Side-chain swaps in a minibinder against a PIN family protein

The target was a putative toxin-antitoxin system toxin component, PIN family, from a Nitrososphaerota archaeon.

Target sequence: MGKKVVLDTNVWLSILLSKTLSEAFVPLIERKEISVCLSHQLLRELAKVLTYPRIDRILRGAGVTPEAALTSVVRSVRLVRPRQSVHVIKEDPADDRVLECALAARARIIVSGDHHLLAVKKYRGIEILKPREFLQTL

Starting binder sequence: MSRELLERFLEFERKGEERYRAFFEGDGIELSDEDQRRFERFFRDYLREYFRLKRRIREALRSQ

All structures and outcomes were predicted by a model, and experiments might show different effects on binding.

The first candidate carried p.Gln36Lys in the binder's second helix, where glutamine lay against target Leu79 and hydrogen-bonded to Arg78 and the backbone of Val77 and Leu79. It ranked about level with the starting design, which remained the incumbent. Lysine bonded instead to the backbone of target Val74, Arg75 and Val77, apparently an even exchange.

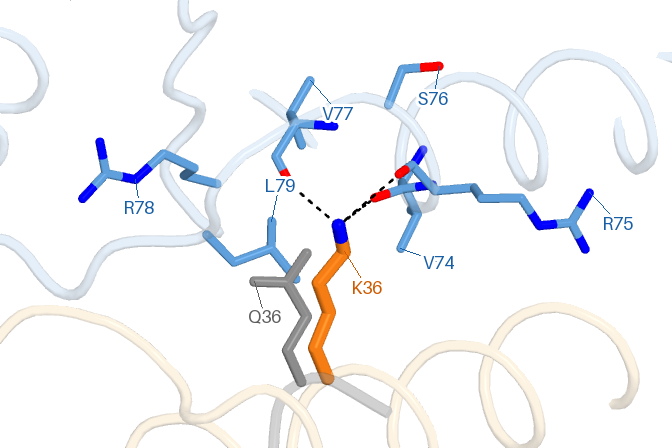
The p.Gln36Lys swap, with the old side chain in gray, the new one in orange and target residues Val74 to Leu79 in blue. These views use one predicted model apiece and draw its polar contacts as dashes; only those that persist from model to model count as bonds in the text.

In the first helix, p.Arg21Tyr replaced an arginine that only grazed target Arg44. The modelled interaction got stronger, and this candidate became the incumbent. Tyrosine hydrogen-bonded to target Gln41 and rested on Arg81, while binder Tyr20 moved from target Arg44 toward Leu79 and the Val80 backbone. These contacts may have helped, as may removing a positive charge near the target's arginines.

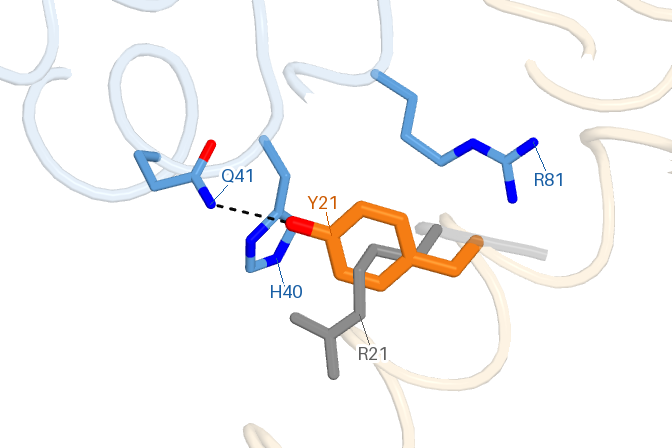
The p.Arg21Tyr swap near target His40, Gln41 and Arg81, with the old binder laid onto the new pose.

The swap p.Glu17Tyr altered a first-helix glutamate that touched target His40 and formed a salt bridge with Arg44. The calculation disfavored it. Tyrosine kept only the His40 contact, and binder Glu13 took over the bridge. Farther away, binder Leu31 lost its backbone hydrogen bond to target Arg78, so the cost could not be assigned to charge alone.

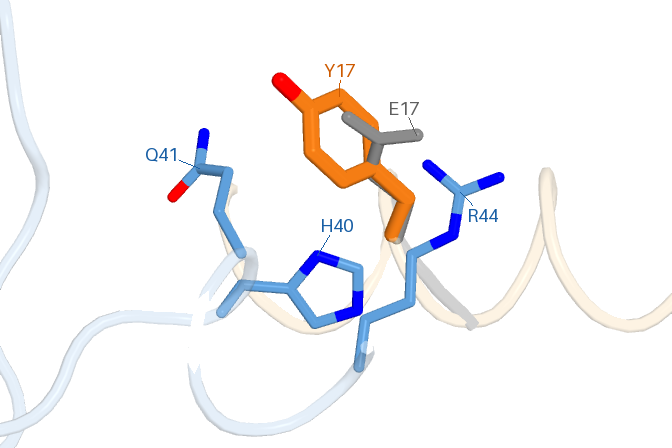
The p.Glu17Tyr swap beside target His40, Gln41 and Arg44.

With p.Phe39Tyr, a hydroxyl was added to a second-helix ring that sat on target Val74 and Leu79. This candidate ranked higher and was carried forward. Tyrosine kept both hydrophobic partners, and the salt bridge to target Arg44 passed from binder Glu17 to Glu13. The contacts offered no clear explanation for the gain.

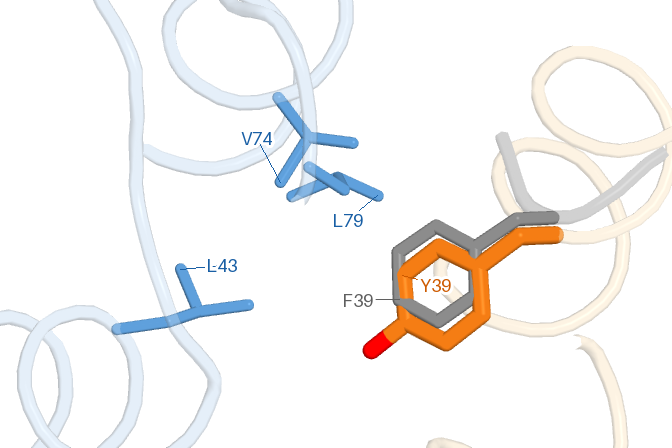
The p.Phe39Tyr swap with target Leu43, Val74 and Leu79.

In the loop between the binder's helices, p.Ile29Pro changed a residue that leaned on target Arg83 and Ala104 and shared a backbone-to-backbone hydrogen bond with Arg81. The modelled interaction got weaker. Proline preserved the bond but lost both packing contacts, suggesting that its compact ring could not match the reach of isoleucine. Binder Asp27 also lost its salt bridge to target Arg83.

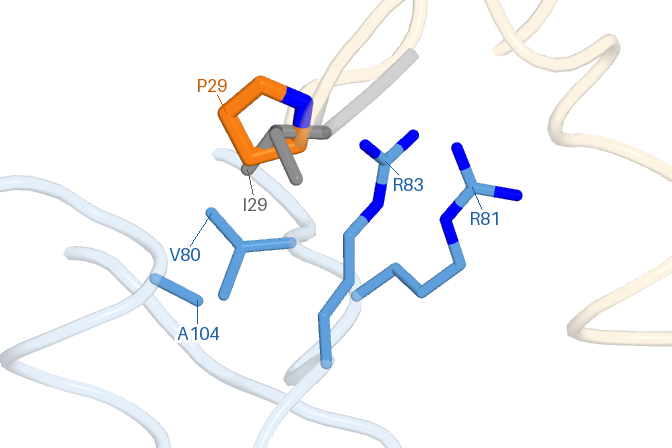
The p.Ile29Pro swap among target Val80, Arg81, Arg83 and Ala104.

Binder Leu31, which contacted target Leu79 and bonded through its backbone to Arg78, was changed by p.Leu31Val. The candidate ranked lower than the incumbent. Valine scarcely reached target Leu79, and binder Gln36 lost its hydrogen bond to that residue's backbone. The shorter side chain probably left this hydrophobic patch less well covered.

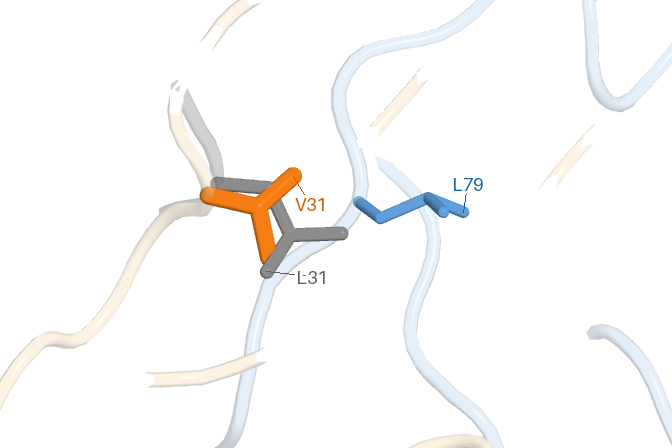
The p.Leu31Val swap next to target Leu79.

The swap p.Gly28Ala added a methyl group to a loop residue whose backbone hydrogen-bonded to target Arg81. The modelled interaction was essentially unchanged, and glycine was retained. Alanine made the same bond, so the loop seemed to have room for a small side chain without benefiting from it.

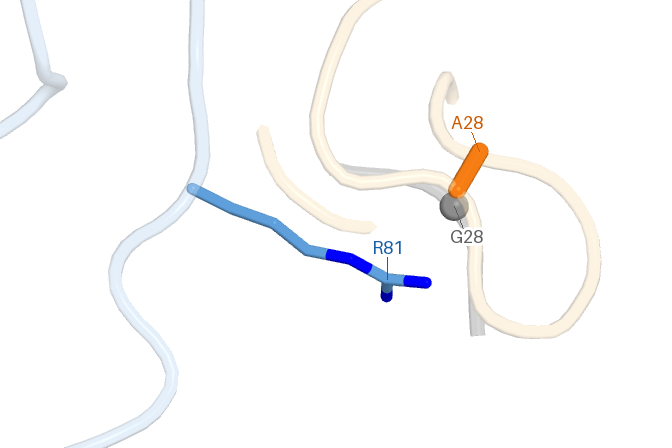
The p.Gly28Ala swap beside target Arg81.

Next, p.Phe24Val replaced a loop phenylalanine that spanned target Leu79, Val80 and Arg81. It was strongly disfavored by the calculation. Valine engaged only Arg81, through packing and a backbone hydrogen bond. Binder Tyr20 also left target Leu79, and binder Gly26 lost its bond to target Arg81. The ring likely both covered this strand and supported its own neighbors.

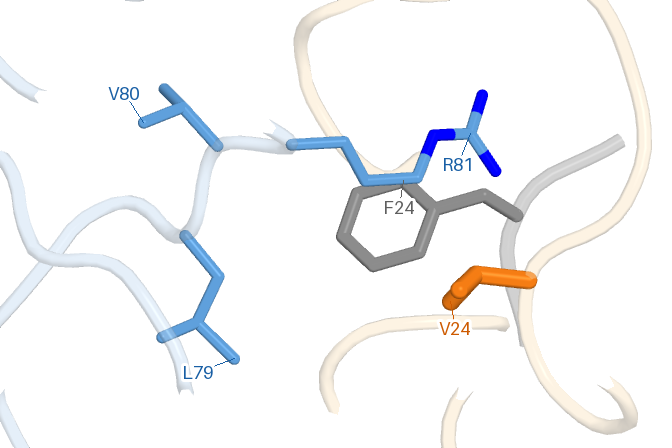
The p.Phe24Val swap against target Leu79, Val80 and Arg81.

The swap p.Tyr21Phe removed the hydroxyl from binder Tyr21, which in the incumbent rested on target Arg81. This candidate ranked lower. Phenylalanine kept that contact, while the bridge to target Arg44 returned from binder Glu13 to Glu17. The hydroxyl appeared useful, but its earlier bond to target Gln41 was already absent from the incumbent, leaving the reason uncertain.

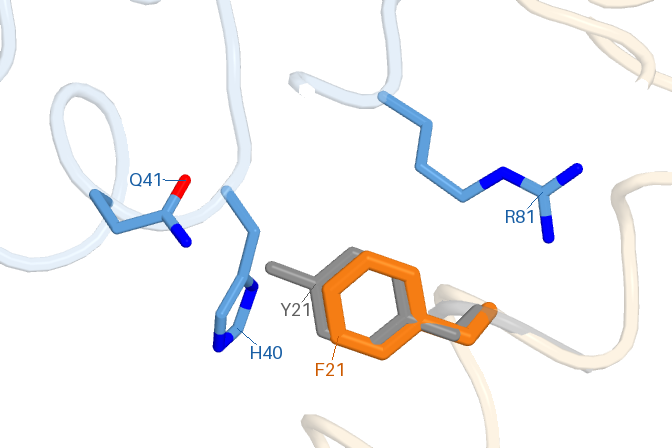
The p.Tyr21Phe swap with target His40, Gln41 and Arg81.

In the loop, p.Glu30Phe replaced a glutamate that paired with target Lys4 and touched Val80. The calculation showed no real preference, and the incumbent stood. Phenylalanine settled against target Cys37, Arg78, Val80 and Ala105, but the Lys4 bridge disappeared, as did polar links from binder Leu31 and Asp33 to target Arg78. Added packing plausibly balanced those losses.

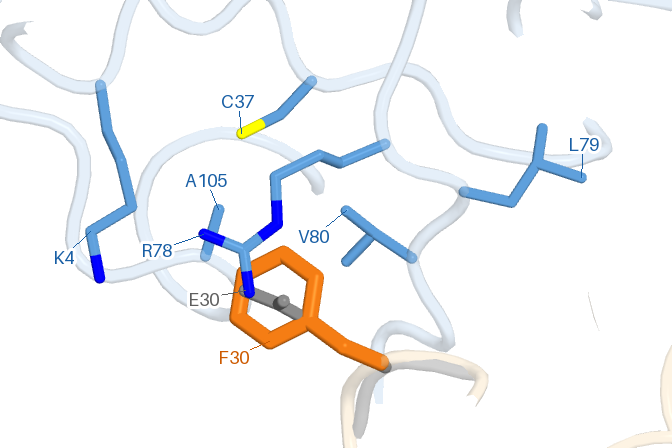
The p.Glu30Phe swap among target Lys4, Cys37, Arg78, Val80 and Ala105.

The swap p.Gly28Trp put an indole on the loop position whose backbone bonded to target Arg81. The candidate ranked far lower. No reliable bound arrangement was predicted, so its contacts could not be described. Since alanine had been tolerated, the likely problem was bulk that the loop could not accommodate beside the target.

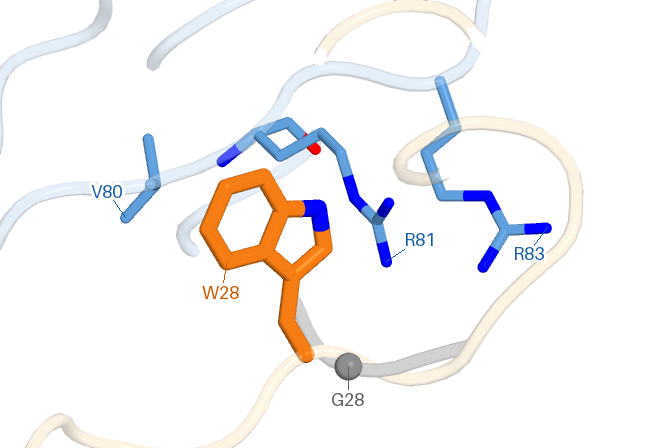
The p.Gly28Trp variant laid onto the earlier design's pose, near target Val80, Arg81 and Arg83.

Binder Tyr20 lay against target His40 and Leu79 and hydrogen-bonded to the Val80 backbone before p.Tyr20His was introduced. The modelled interaction became much weaker. Histidine touched and bonded to target His40 alone, and binder Gly26 and Asp27 lost their links to target Arg81 and Arg83. The smaller ring was probably too short to connect His40 with the strand.

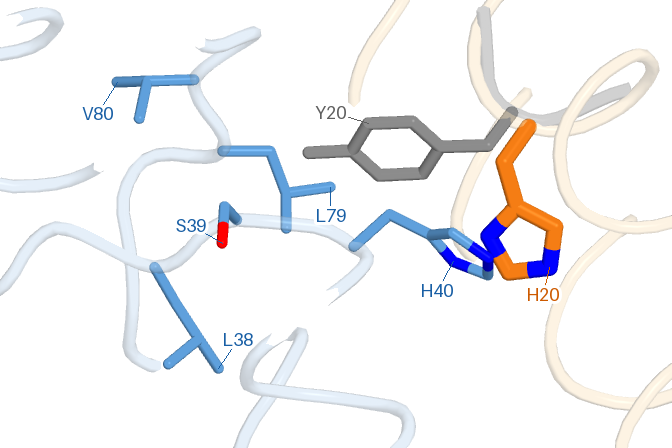
The p.Tyr20His swap near target His40, Leu79 and Val80.

With p.Phe24Trp, a larger aromatic group replaced the ring covering target Leu79, Val80 and Arg81. This candidate ranked far below the incumbent. Tryptophan kept the same partners, yet binder Tyr20, Gly26 and Asp27 lost contacts with target Leu79, Arg81 and Arg83, respectively. Together with the valine result, this suggested a site closely fitted to phenylalanine.

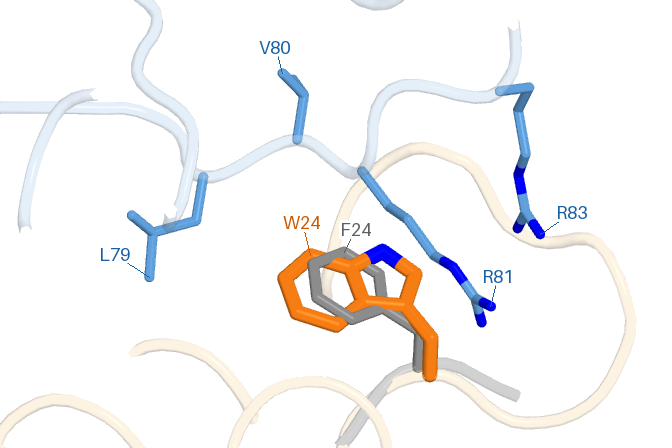
The p.Phe24Trp swap with target Leu79, Val80, Arg81 and Arg83.

In the second helix, p.Leu47Ala shortened a side chain that contacted target Glu67 and Leu70. The calculation favored this candidate, making it the incumbent. Alanine touched only Glu67, but binder Phe43 gained contact with target Thr71, and binder Phe51 with target Leu50. Removing bulk may have let the flanking rings seat more closely.

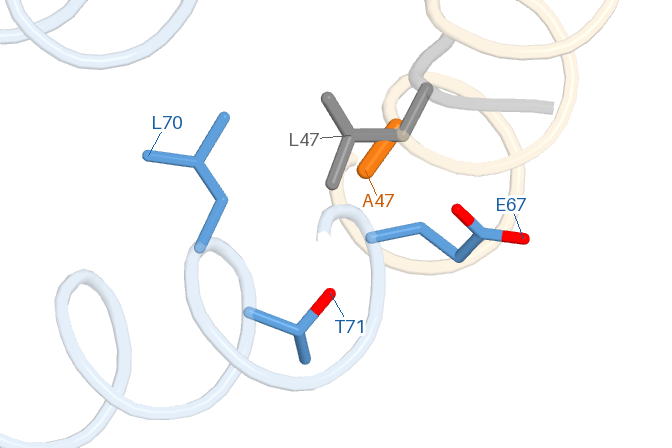
The p.Leu47Ala swap facing target Glu67, Leu70 and Thr71.

The swap p.Gly28Ala was then applied to this incumbent, in which the glycine backbone still bonded to target Arg81. The ranking hardly moved, and the swap was not kept. Alanine preserved the bond and added no contact, again suggesting that a methyl group was merely tolerated.

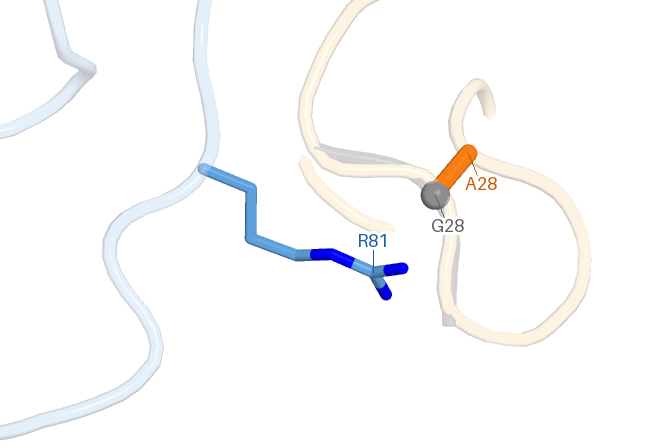
The p.Gly28Ala swap and target Arg81.

Also revisited was p.Gln36Lys, with glutamine now touching target Leu79 and bonding to the backbone of Val77 and Leu79. The modelled interaction stayed about as strong, leaving the incumbent in place. Lysine bonded to the backbone of target Val74, Arg75 and Val77 and lay on Val74 and Leu79, although salt bridges were lost elsewhere. Either donor seemed able to serve this stretch of backbone.

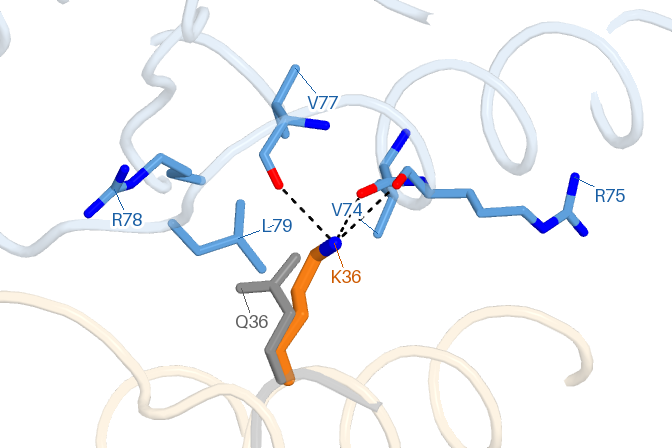
The p.Gln36Lys swap along target Val74, Arg75, Val77, Arg78 and Leu79.

The swap p.Tyr20Glu placed an acid where tyrosine touched target His40 and Leu79 and bonded to the backbone of His40 and Val80. The calculation disfavored it heavily. Glutamate stayed against target His40 and formed a salt bridge with Arg44, but lost Leu79 and both backbone bonds. As with histidine, a new polar contact apparently could not replace tyrosine's reach to the strand.

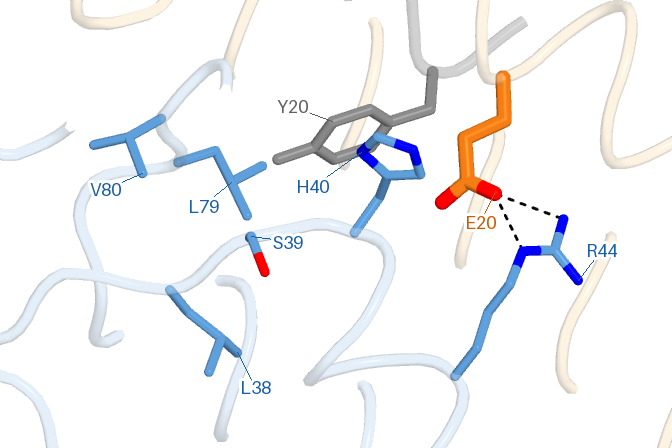
The p.Tyr20Glu swap among target His40, Arg44, Leu79 and Val80.

Binder Ala47, which touched target Glu67, was enlarged by p.Ala47Phe. The modelled interaction got much weaker. The ring contacted target Leu43 and Leu70 instead, while binder Tyr20 lost its bond to the target His40 backbone and binder Asp27 its bridge to target Arg83. Bulk here may have shifted the binder, consistent with alanine outranking leucine.

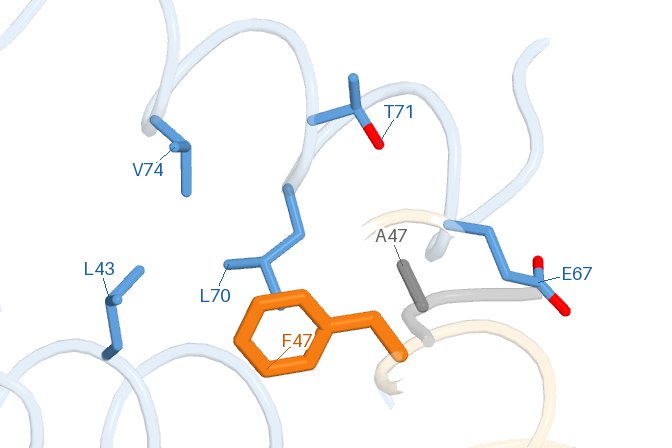
The p.Ala47Phe swap near target Leu43, Glu67 and Leu70.

The swap p.Glu40Leu replaced a second-helix glutamate that rested on target Arg75. It ranked about the same and was not adopted. Leucine touched target Val74 as well as Arg75, but binder Arg44 now sat close to the similarly charged target Arg75. Repulsion may have offset the extra hydrophobic contact.

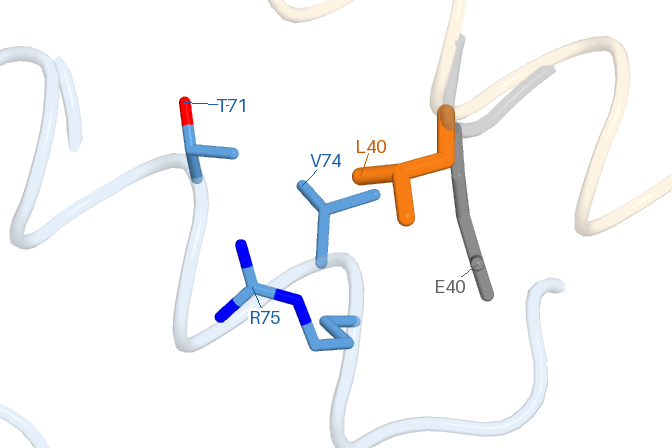
The p.Glu40Leu swap beside target Thr71, Val74 and Arg75.

The best design overall combined p.Arg21Tyr, p.Phe39Tyr and p.Leu47Ala. It ranked far higher than the starting design, and its interface was predicted with confidence.

Final binder sequence: MSRELLERFLEFERKGEERYYAFFEGDGIELSDEDQRRYERFFRDYAREYFRLKRRIREALRSQ

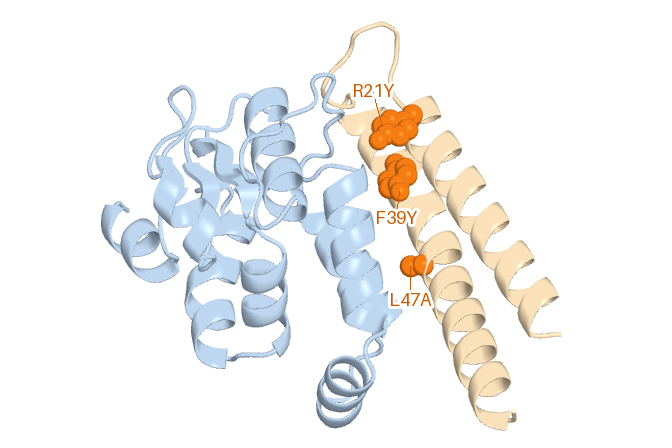
The whole final complex, with the target in pale blue, the binder in pale orange and the side chains that differ from the start as orange spheres.

Overall, the predictions favored a binder that covered the target's Leu79 to Arg81 stretch with well-fitted side chains. Binder Tyr20 supplied a ring and hydrogen bonds linking that stretch to target His40, and binder Phe24 outranked both a smaller and a larger replacement. Tyrosine was preferred to phenylalanine at binder positions 21 and 39, although the contacts did not settle why. In the binder's loop, the calculation favored hydrophobic side chains with enough reach: Ile29 for target Arg83 and Ala104, and Leu31 for target Leu79.

Against the target helix bearing Glu67 and Leu70, the predictions favored a small residue at binder position 47, between the broad contacts of Phe43 and Phe51, neither of which was itself varied. Binder positions 30, 36 and 40 each accepted the one alternative tried. The binder changes to avoid, according to the calculation, were bulky rings at 28 or 47, resizing Phe24, shorter polar residues at 20, proline at 29, valine at 31 and tyrosine in place of Glu17.